# A nanobody against dephospho-CoA kinase, swap by swap

The surface covered by this nanobody centred on a helix near the N-terminus of bacterial dephospho-CoA kinase, the enzyme that completes coenzyme A synthesis. That helix ended in a pair of glutamates and a phenylalanine, and around it lay a strand, loops and the C-terminal helix.

Target sequence: MILIALTGGIGSGKSRAAAILEEFGAHSISADRLARETLERGEDGYNEVVAFFGDEILSEGQIDRQKLAKIVFNDAEALEKLESITHPLVRNKFISETRTLPENAVVVYEIPLLAESISRQKQLDFDHVIVLESNTELRIARLVERGMSAKDAQLRIATQHSDEQRKKIATHLINNEGTLEELMSELSAWWKTFISPDFAK

Starting nanobody: EVKLVESGGGLVQPGGSLRLSCAASGFTFSKKLMGWYRQTPGKQRDLVADINVFGETNYGDSVKGRFTISRDNTKNTVYLQMNSLKPEDTAVYYCARRRYEDDENKYYWGQGTQVTVSS

Structure prediction before any mutation:
Amino acid sequence: MILIALTGGIGSGKSRAAAILEEFGAHSISADRLARETLERGEDGYNEVVAFFGDEILSEGQIDRQKLAKIVFNDAEALEKLESITHPLVRNKFISETRTLPENAVVVYEIPLLAESISRQKQLDFDHVIVLESNTELRIARLVERGMSAKDAQLRIATQHSDEQRKKIATHLINNEGTLEELMSELSAWWKTFISPDFAK
Amino acid sequence: EVKLVESGGGLVQPGGSLRLSCAASGFTFSKKLMGWYRQTPGKQRDLVADINVFGETNYGDSVKGRFTISRDNTKNTVYLQMNSLKPEDTAVYYCARRRYEDDENKYYWGQGTQVTVSS
């Protein structure tokens, strides 16, 4: 199994890159999806989060992600606690999902905040780390197109790790400032260099 | 509208051969990974083979060396050549294209074609 981390700042185009890599034969798994699953009713994450944050985070018996986001946005210690509950559970769900895949699978793990989890990433032992780069103006424009205000987009970008910290963990930097065809071309060259020699073995 | 239409299934004796075809329409065929899956009653659909946009292939362990996937981008068709067929290859065979969305509909499927390997 080849394990690839796909990361980059908010608005860098990770989902588009993951979709392209799936057309090459990769299996994409999103850390955000797994995190949502850990917080569903009946999951251990639900019970632990409700136990810590209290019932005010619920709407109709389900964790209201807007209420929870509001609490942790203004409280770094609360965010750290939430992440301490969810990150181990997300890792376990990822490992379990990869066990359903063939031994020769190529897996792309979309991780938005990999740089903040350097000690945690060693537990997954990635073969490759792809970091997507886009200039700040493009990232803001993409977030606004998805319904975010420009002010919120700027704030979200400012609260993430710097480009320099993401570059330190990268095995490959891919610029996503051009067309879909340019992104596909760059990912194709990467795939043929690093994946194709071992693919279908 | 995405359409996948399989053909070429049937009854064959052990050791025999069949060639399955899947005619595709409603999308840019040459830009999509295409696959063959199979299902026996009461079981999940299992990957038989897939072929990416570069022509690179991947096979399930039980069919390696016996089955060959190929594609003809001028005819929008993916093929499965099945040689040295065994009774355990008996299944409904589905042509598939991945659907890159959240989690409920991960594939576009054809209607399936029955392959039966029996004396």
């Amino acid at each position: 199994m080849i394990l690839i981390a796909l990361t980059g700042g908010i608005g860098s185009g990770k989902s588009r890159a993951a979709a392209i890599l799936e057309e090459f034969g990769a299996h994409s798994i999103s850390a955000d999806r797994l995190a949502r699953e850990t917080l569903e009713r009946g999951e251990d994450g639900y019970n632990e989060v409700v136990a810590f944050f209290g019932d005010e985070i619920l709407s109709e018996g389900q964790i209201d992600r807007q209420k929870l986001a509001k609490i942790v946005f203004n409280d770094a210690e609360a965010l750290e606690k939430l992440e301490s509950i969810t990150h181990p559970l997300v890792r376990n769900k990822f490992i379990s999902e990869t066990r359903t895949l063939p031994e020769n699978a190529v897996v792309v793990y979309e991780i938005p905040l990999l740089a903040e989890s350097i000690s945690r990433q060693k537990q997954l032992d990635f073969d490759h780390v792809i970091v997507l780069e886009s200039n700040t103006e493009l990232r803001i424009a993409r977030l606004v197109e998805r319904g975010m205000s420009a002010k919120d987009a700027q704030l979200r970008i400012a609260t993430q790790h710097s480009d320099e910290q993401r570059k330190k963990i990268a095995t490959h930097l891919i610029n996503n400032e051009g067309t879909l065809e340019e992104l596909m071309s760059e990912l194709s060259a990467w795939w043929k260099t690093f994946i194709s020699p071992d693919f279908a073995k | 509208e995405v359409k996948l239409v399989e053909s070429g299934g049937g009854l064959v004796q052990p050791g025999g051969s069949l060639r399955l075809s899947c005619a595709a329409s409603g999308f840019t065929f040459s830009k999509k990974l295409m696959g063959w899956y199979r299902q026996t009653p009461g079981k999940q659909r299992d990957l038989v083979a897939d072929i990416n946009v570069f022509g690179e292939t991947n096979y399930g362990d039980s069919v390696k060396g016996r089955f060959t996937i190929s594609r003809d981008n001028t005819k929008n068709t993916v093929y499965l050549q099945m040689n040295s067929l065994k009774p355990e290859d008996t299944a409904v065979y589905y042509c598939a294209r991945r659907r890159y969305e959240d989690d409920e509909n991960k594939y576009y499927w054809g209607q399936g074609t029955q392959v039966t390997v029996s004396s």

Numbering ran sequentially along each chain, with no antibody scheme. At the start, the binder's CDR1 loop met target E23, CDR2 covered target F24 and the C-terminal helix, and CDR3 lay across target A19, E22 and E23.

Every structure and binding outcome here was a computer prediction, and none was measured. Each mutant carried one or more swaps in the binder and was compared with the reference, the best design up to that point.

## K31R, K32M and N52I

In CDR1, K31 grazed target E23 and E181, while K32 formed a salt bridge with E23. In CDR2, N52 rested against target F24 and hydrogen-bonded to its backbone. The mutant was predicted to bind far worse, with no reliable placement on the target. Methionine carried no charge and isoleucine no amide, so either loss could have mattered.

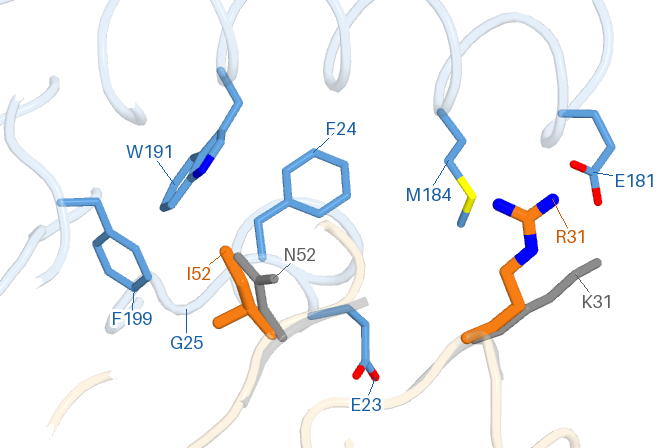
N52I and K31R overlaid on the reference pose near target E23, F24 and E181, with old side chains gray, new ones orange and target residues blue. Each close-up shows one of several predicted models, with close polar atoms joined by dashes; the text follows the consensus of the predictions, so the two can differ.

## K31H, N52Y and V53N

These swaps replaced the lightly engaged K31 along with N52 and V53, both of which leaned on target F24. Together they were computed to be highly unfavorable, and the docking became uncertain. Tyrosine may have crowded F24, or asparagine may have spoiled a nonpolar contact, but the effects could not be separated.

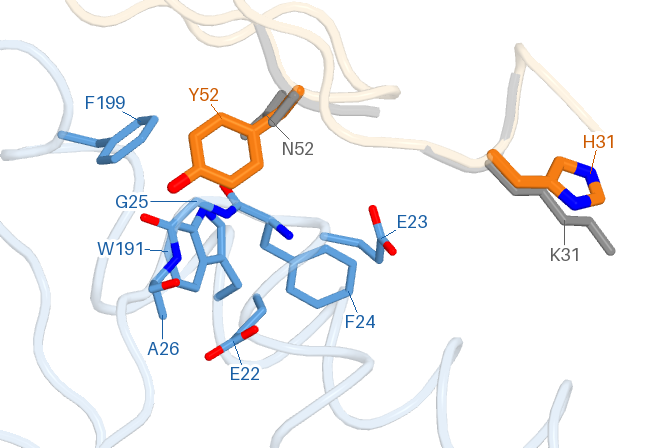
N52Y and K31H overlaid on the reference pose near target E23, F24 and G25.

## K31E

This swap reversed the charge of a CDR1 residue that only brushed target E23 and E181. Predicted binding was about the same, and the reference stayed. The glutamate still grazed E23, and binder K32 now packed against that residue. Charge at this edge position apparently mattered little.

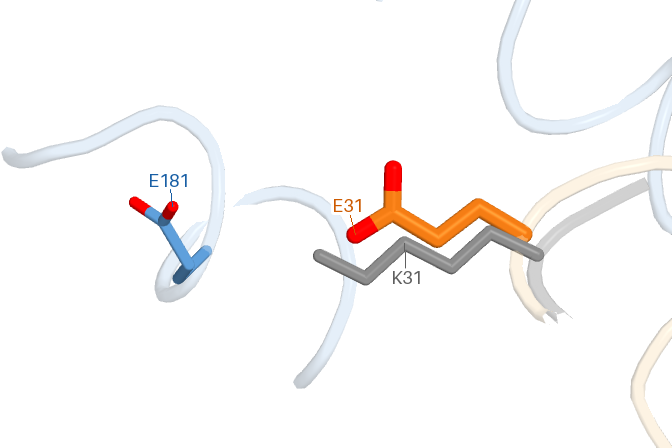
K31E beside target E181.

## F54K

F54 in CDR2 nestled among target F24, S188, W191 and K192. With lysine there, the nanobody was predicted to bind far worse and had no dependable pose. A flexible, charged chain was probably a poor partner for the target's aromatic rings, especially beside the positive K192.

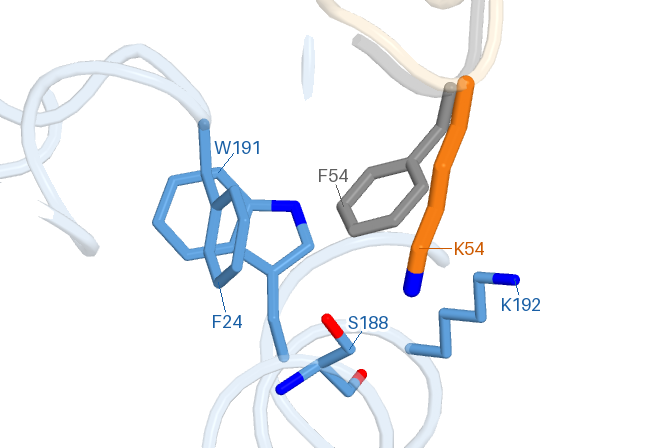
F54K overlaid on the reference pose among target F24, S188, W191 and K192.

## L33V, R98S and Y100F

L33 in CDR1 held target E23 through packing and a backbone hydrogen bond. In CDR3, R98 hydrogen-bonded to the target backbone at E22 and A26, while Y100 lay on target A19, E22 and E23 and hydrogen-bonded to E23. The combination was computed to be strongly unfavorable, leaving no convincing complex. Serine lacked arginine's reach and phenylalanine lacked tyrosine's hydroxyl, although the smaller valine might also have contributed.

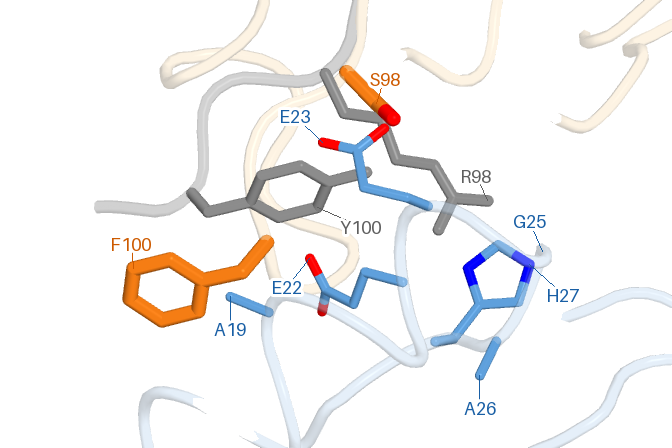
Y100F and R98S overlaid on the reference pose near target A19, E22, E23 and A26.

## L33Y

Here L33, the CDR1 leucine against target E23, changed alone. Predicted binding fell sharply, and the new contacts could not be trusted. Tyrosine retained the same backbone groups, so the likelier problem was a ring too large for the space at the helix end.

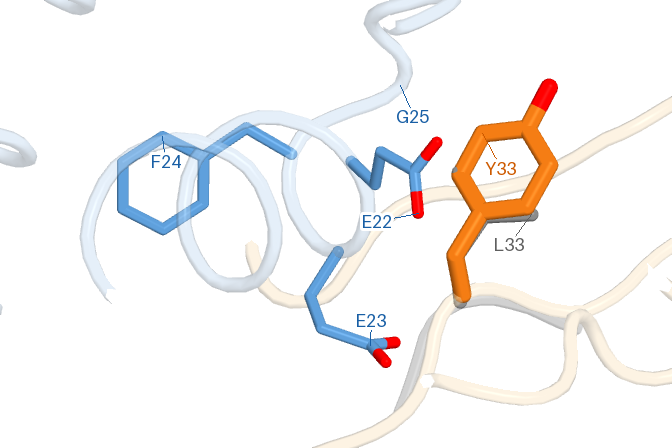
L33Y near target E22, E23, F24 and G25.

## R98I

A branched, nonpolar residue replaced the CDR3 arginine that reached the target backbone at E22 and A26. This mutant was predicted to bind far worse. It found no clear pose, plausibly because the isoleucine side chain could not donate hydrogen bonds to the carbonyls exposed where the helix ended.

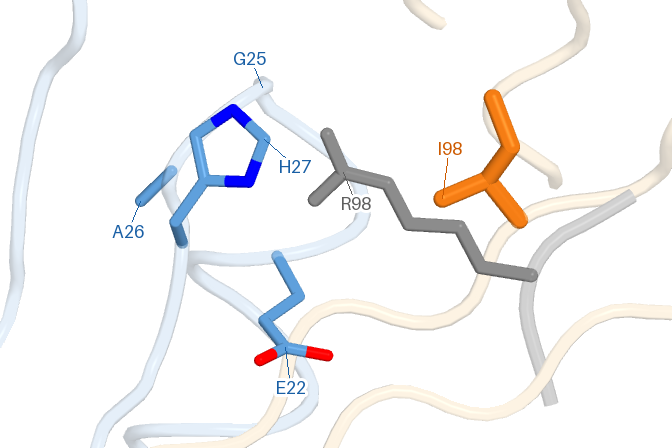
R98I overlaid on the reference pose near target E22, G25, A26 and H27.

## R98N

The same arginine, with its bonds to target E22 and A26, became a polar asparagine. The swap was computed to be very unfavorable, again without a reliable pose. Polarity alone seemed insufficient, and the site probably needed arginine's length, its charge or both.

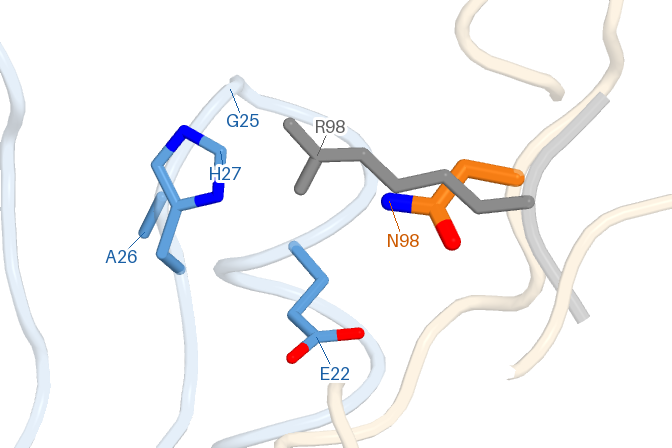
R98N overlaid on the reference pose near target E22, G25, A26 and H27.

## K106Y

K106 in CDR3 held its positive charge close to that of target R33. The tyrosine mutant was predicted to bind better and became the reference. Y106 made no lasting target contact, but other binder residues gained some: R98 formed a salt bridge with target E22, Y100 met target S28, and D103 hydrogen-bonded to target S30. Relieving the repulsion may have let the whole loop settle.

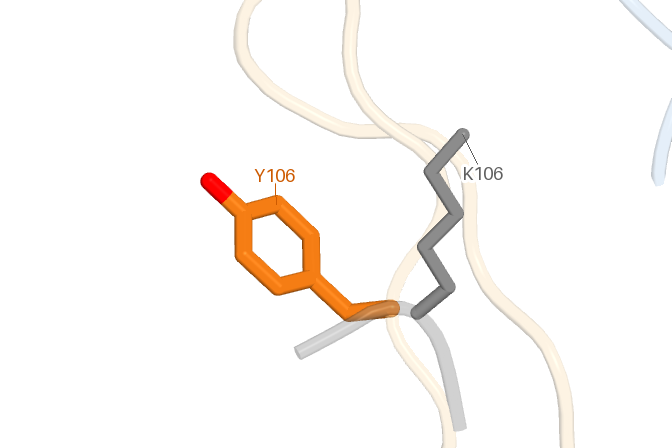
K106Y, with no target residue near enough to be drawn.

## N105T

Next door in CDR3, N105 hydrogen-bonded to the backbone of target S28. Threonine was computed to be favorable and was carried forward with K106Y. It only skimmed target E22 and S28, so the contacts did not explain the gain.

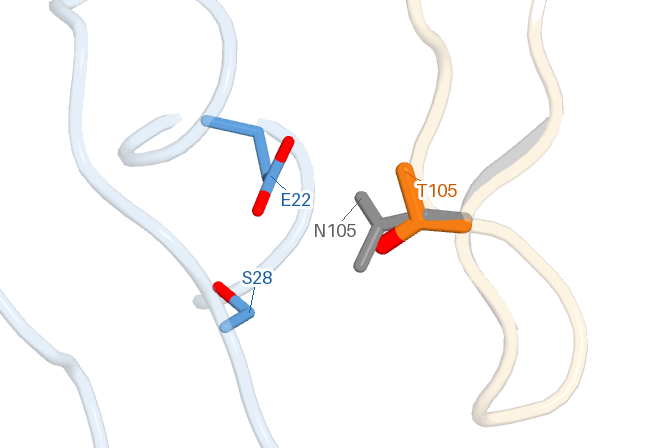
N105T beside target E22 and S28.

## T57I

T57 in CDR2 made only glancing contact with target A200. The swap left predicted binding essentially unchanged and was not kept. Isoleucine found no steady partner, suggesting that this position contributed little to the interface.

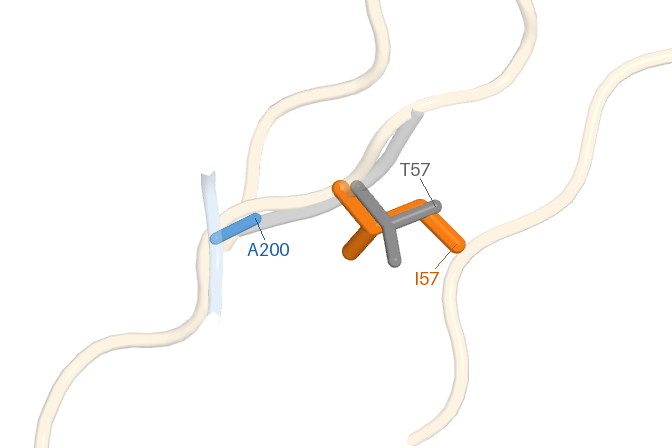
T57I beside target A200.

## K32H, N58L and D103G

In the reference, K32 of CDR1 lay against target E23, and N58 of CDR2 against target F199. D103 of CDR3 bonded to target S30, R33 and R36, but sat near the like charge of target E110. The mutant was predicted to bind better, and all three swaps entered the reference.

H32 kept the packing on target E23 and added a hydrogen bond. L58 spread across target P102, N104, A105 and F199, while G103 retained just the backbone bond to target R33. Elsewhere, binder L33 reached target G25, and framework residues L47 and D61 met target P102. Broader packing and less repulsion were both plausible reasons, though no swap could be credited alone.

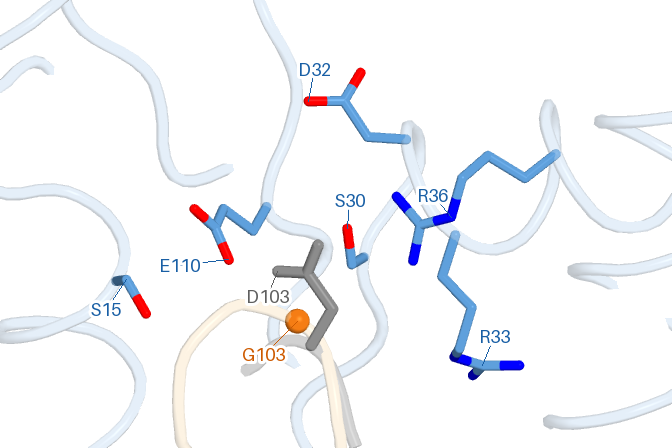
D103G near target S30, R33, R36 and E110.

## F54I

This swap kept position 54 nonpolar while removing the ring that sat among target F24, S188, W191 and K192. The prediction was for far worse binding, with no trustworthy pose. Taken with F54K, it suggested that the site needed phenylalanine's size and flat shape as well as its hydrophobicity.

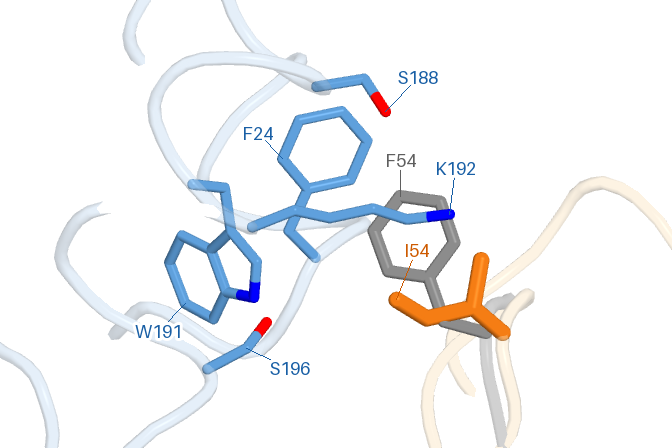
F54I overlaid on the reference pose among target F24, S188, W191 and K192.

## E56N, Y100R and E101V

E56 in CDR2 hydrogen-bonded to target W191 and S196 and touched F199. In CDR3, Y100 now covered target A18, A19, E22 and S28 and hydrogen-bonded to E110, while binder E101 grazed target S15. The swaps were computed to be unfavorable and were dropped.

N56 kept target S196 and F199 but lost W191. R100 preserved the packing and formed a salt bridge with target E110, yet binder G103 and E104 lost their contacts with target R33. The new charge pair apparently did not make up for the losses.

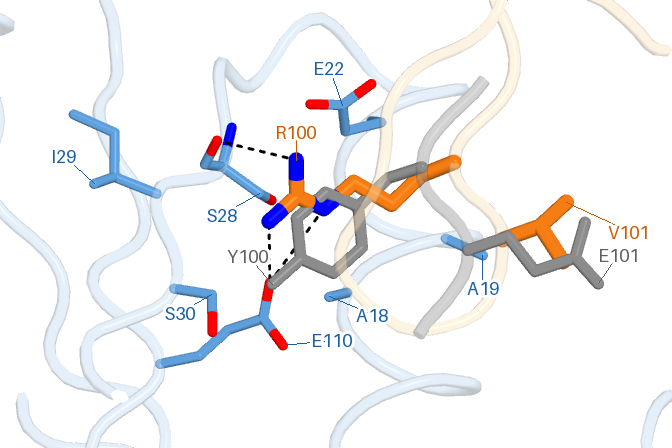
Y100R and E101V near target A18, A19, E22, S28 and E110.

## H32Y, L33H and R98S

H32 and L33 both gripped target E23, and binder R98 engaged target E22, A26 and H27. Replacing all three gave a mutant predicted to bind far worse, with no settled placement. This fitted the earlier single swaps at positions 33 and 98, but left the effect of H32Y unknown.

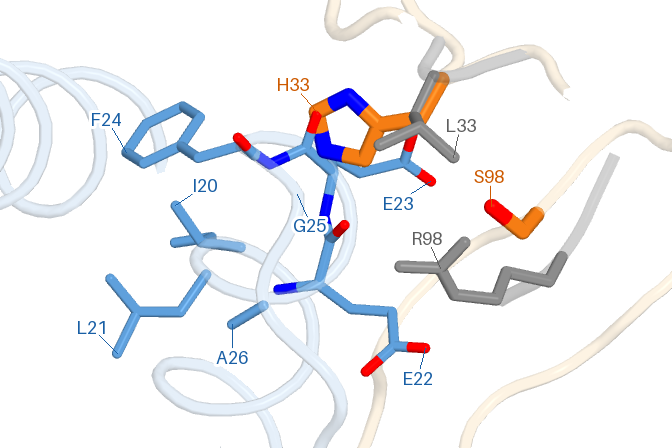
L33H and R98S overlaid on the reference pose near target E22, E23, G25 and A26.

## E56N, L58N and Y100R

E56 bonded to target W191 and S196, L58 covered the target's P102 loop and F199, and Y100 lay along the target helix at A18, A19 and E22. This set was computed to be strongly unfavorable.

N56 again lost target W191, N58 scarcely reached target N104, and the framework contacts with target P102 disappeared. Salt bridges from R100 to target E22 and E110 did not compensate. The larger drop than with E56N, Y100R and E101V pointed toward the lost leucine, although the two mutants also differed at position 101.

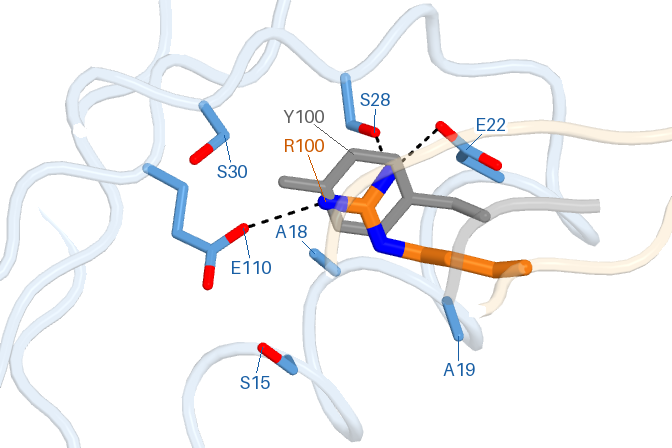
Y100R near target A18, A19, E22, S28 and E110.

## T57I, R98Y and D102Y

T57 now brushed target F199, and R98 held target E22, A26 and H27. D102 in CDR3 made a backbone hydrogen bond with target S15 and a salt bridge with target R146. Far worse binding was predicted, and no pose was reliable. Given the other swaps at position 98, losing arginine was a likely cause, perhaps compounded by losing the aspartate's charge.

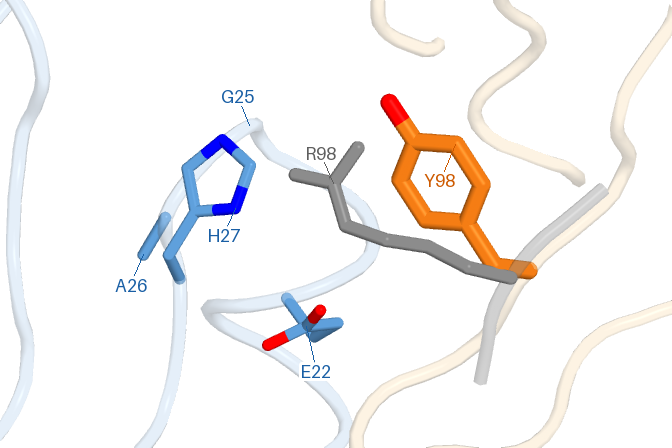
R98Y overlaid on the reference pose near target E22, G25, A26 and H27.

## H32Y, F54I and Y100R

These swaps spanned all three loops, with H32 on target E23, F54 beside target F24 and W191, and Y100 stretching from target A18 to E110. The mutant was predicted to bind far worse and could not be placed with confidence. F54I had done the same alone, so it may have been sufficient here.

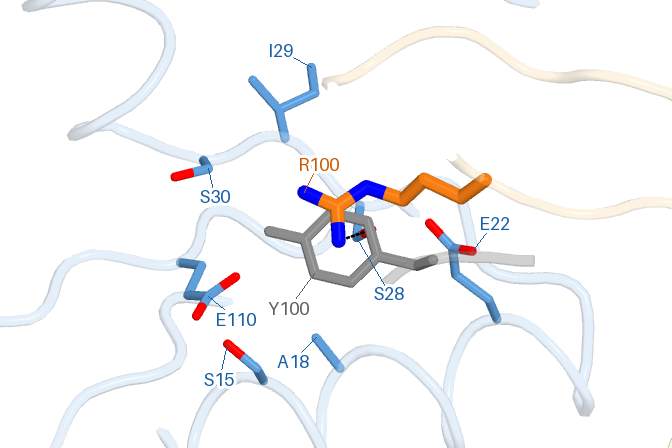
Y100R near target A18, E22, S28 and E110.

## The final design and what the predictions favored

The best design overall carried K32H, N58L, D103G, N105T and K106Y. It was predicted to bind far better than the starting nanobody, with a confidently modelled interface.

Final nanobody: EVKLVESGGGLVQPGGSLRLSCAASGFTFSKHLMGWYRQTPGKQRDLVADINVFGETLYGDSVKGRFTISRDNTKNTVYLQMNSLKPEDTAVYYCARRRYEDGETYYYWGQGTQVTVSS

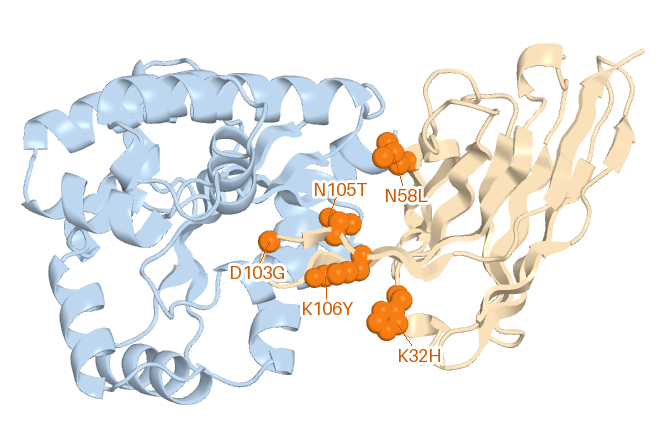
The whole final complex, with the target pale blue, the binder pale orange and the side chains that differ from the start as orange spheres.

The predictions favored a binder anchored around the end of the target helix. The clearest preferences were for an aromatic ring at binder position 54 against target F24 and W191, an arginine at 98 reaching target E22, A26 and H27, and leucine over a bulky ring at 33 beside target E23.

Other preferences were less certain because they rested on combined swaps. In the binder, these were hydrogen-bonding side chains at H32, N52 and E56, nonpolar ones at V53 and L58, a tyrosine at 100 along the target helix, and a glycine at 103 near target E110. Further along CDR3, single swaps favored threonine at 105 and an uncharged tyrosine at 106, while the peripheral positions 31 and 57 each tolerated the swap tried alone.

The predictions argued against placing a lysine near target R33, replacing the binder's F54 or R98, and giving up close packing and hydrogen bonds in exchange for extra salt bridges.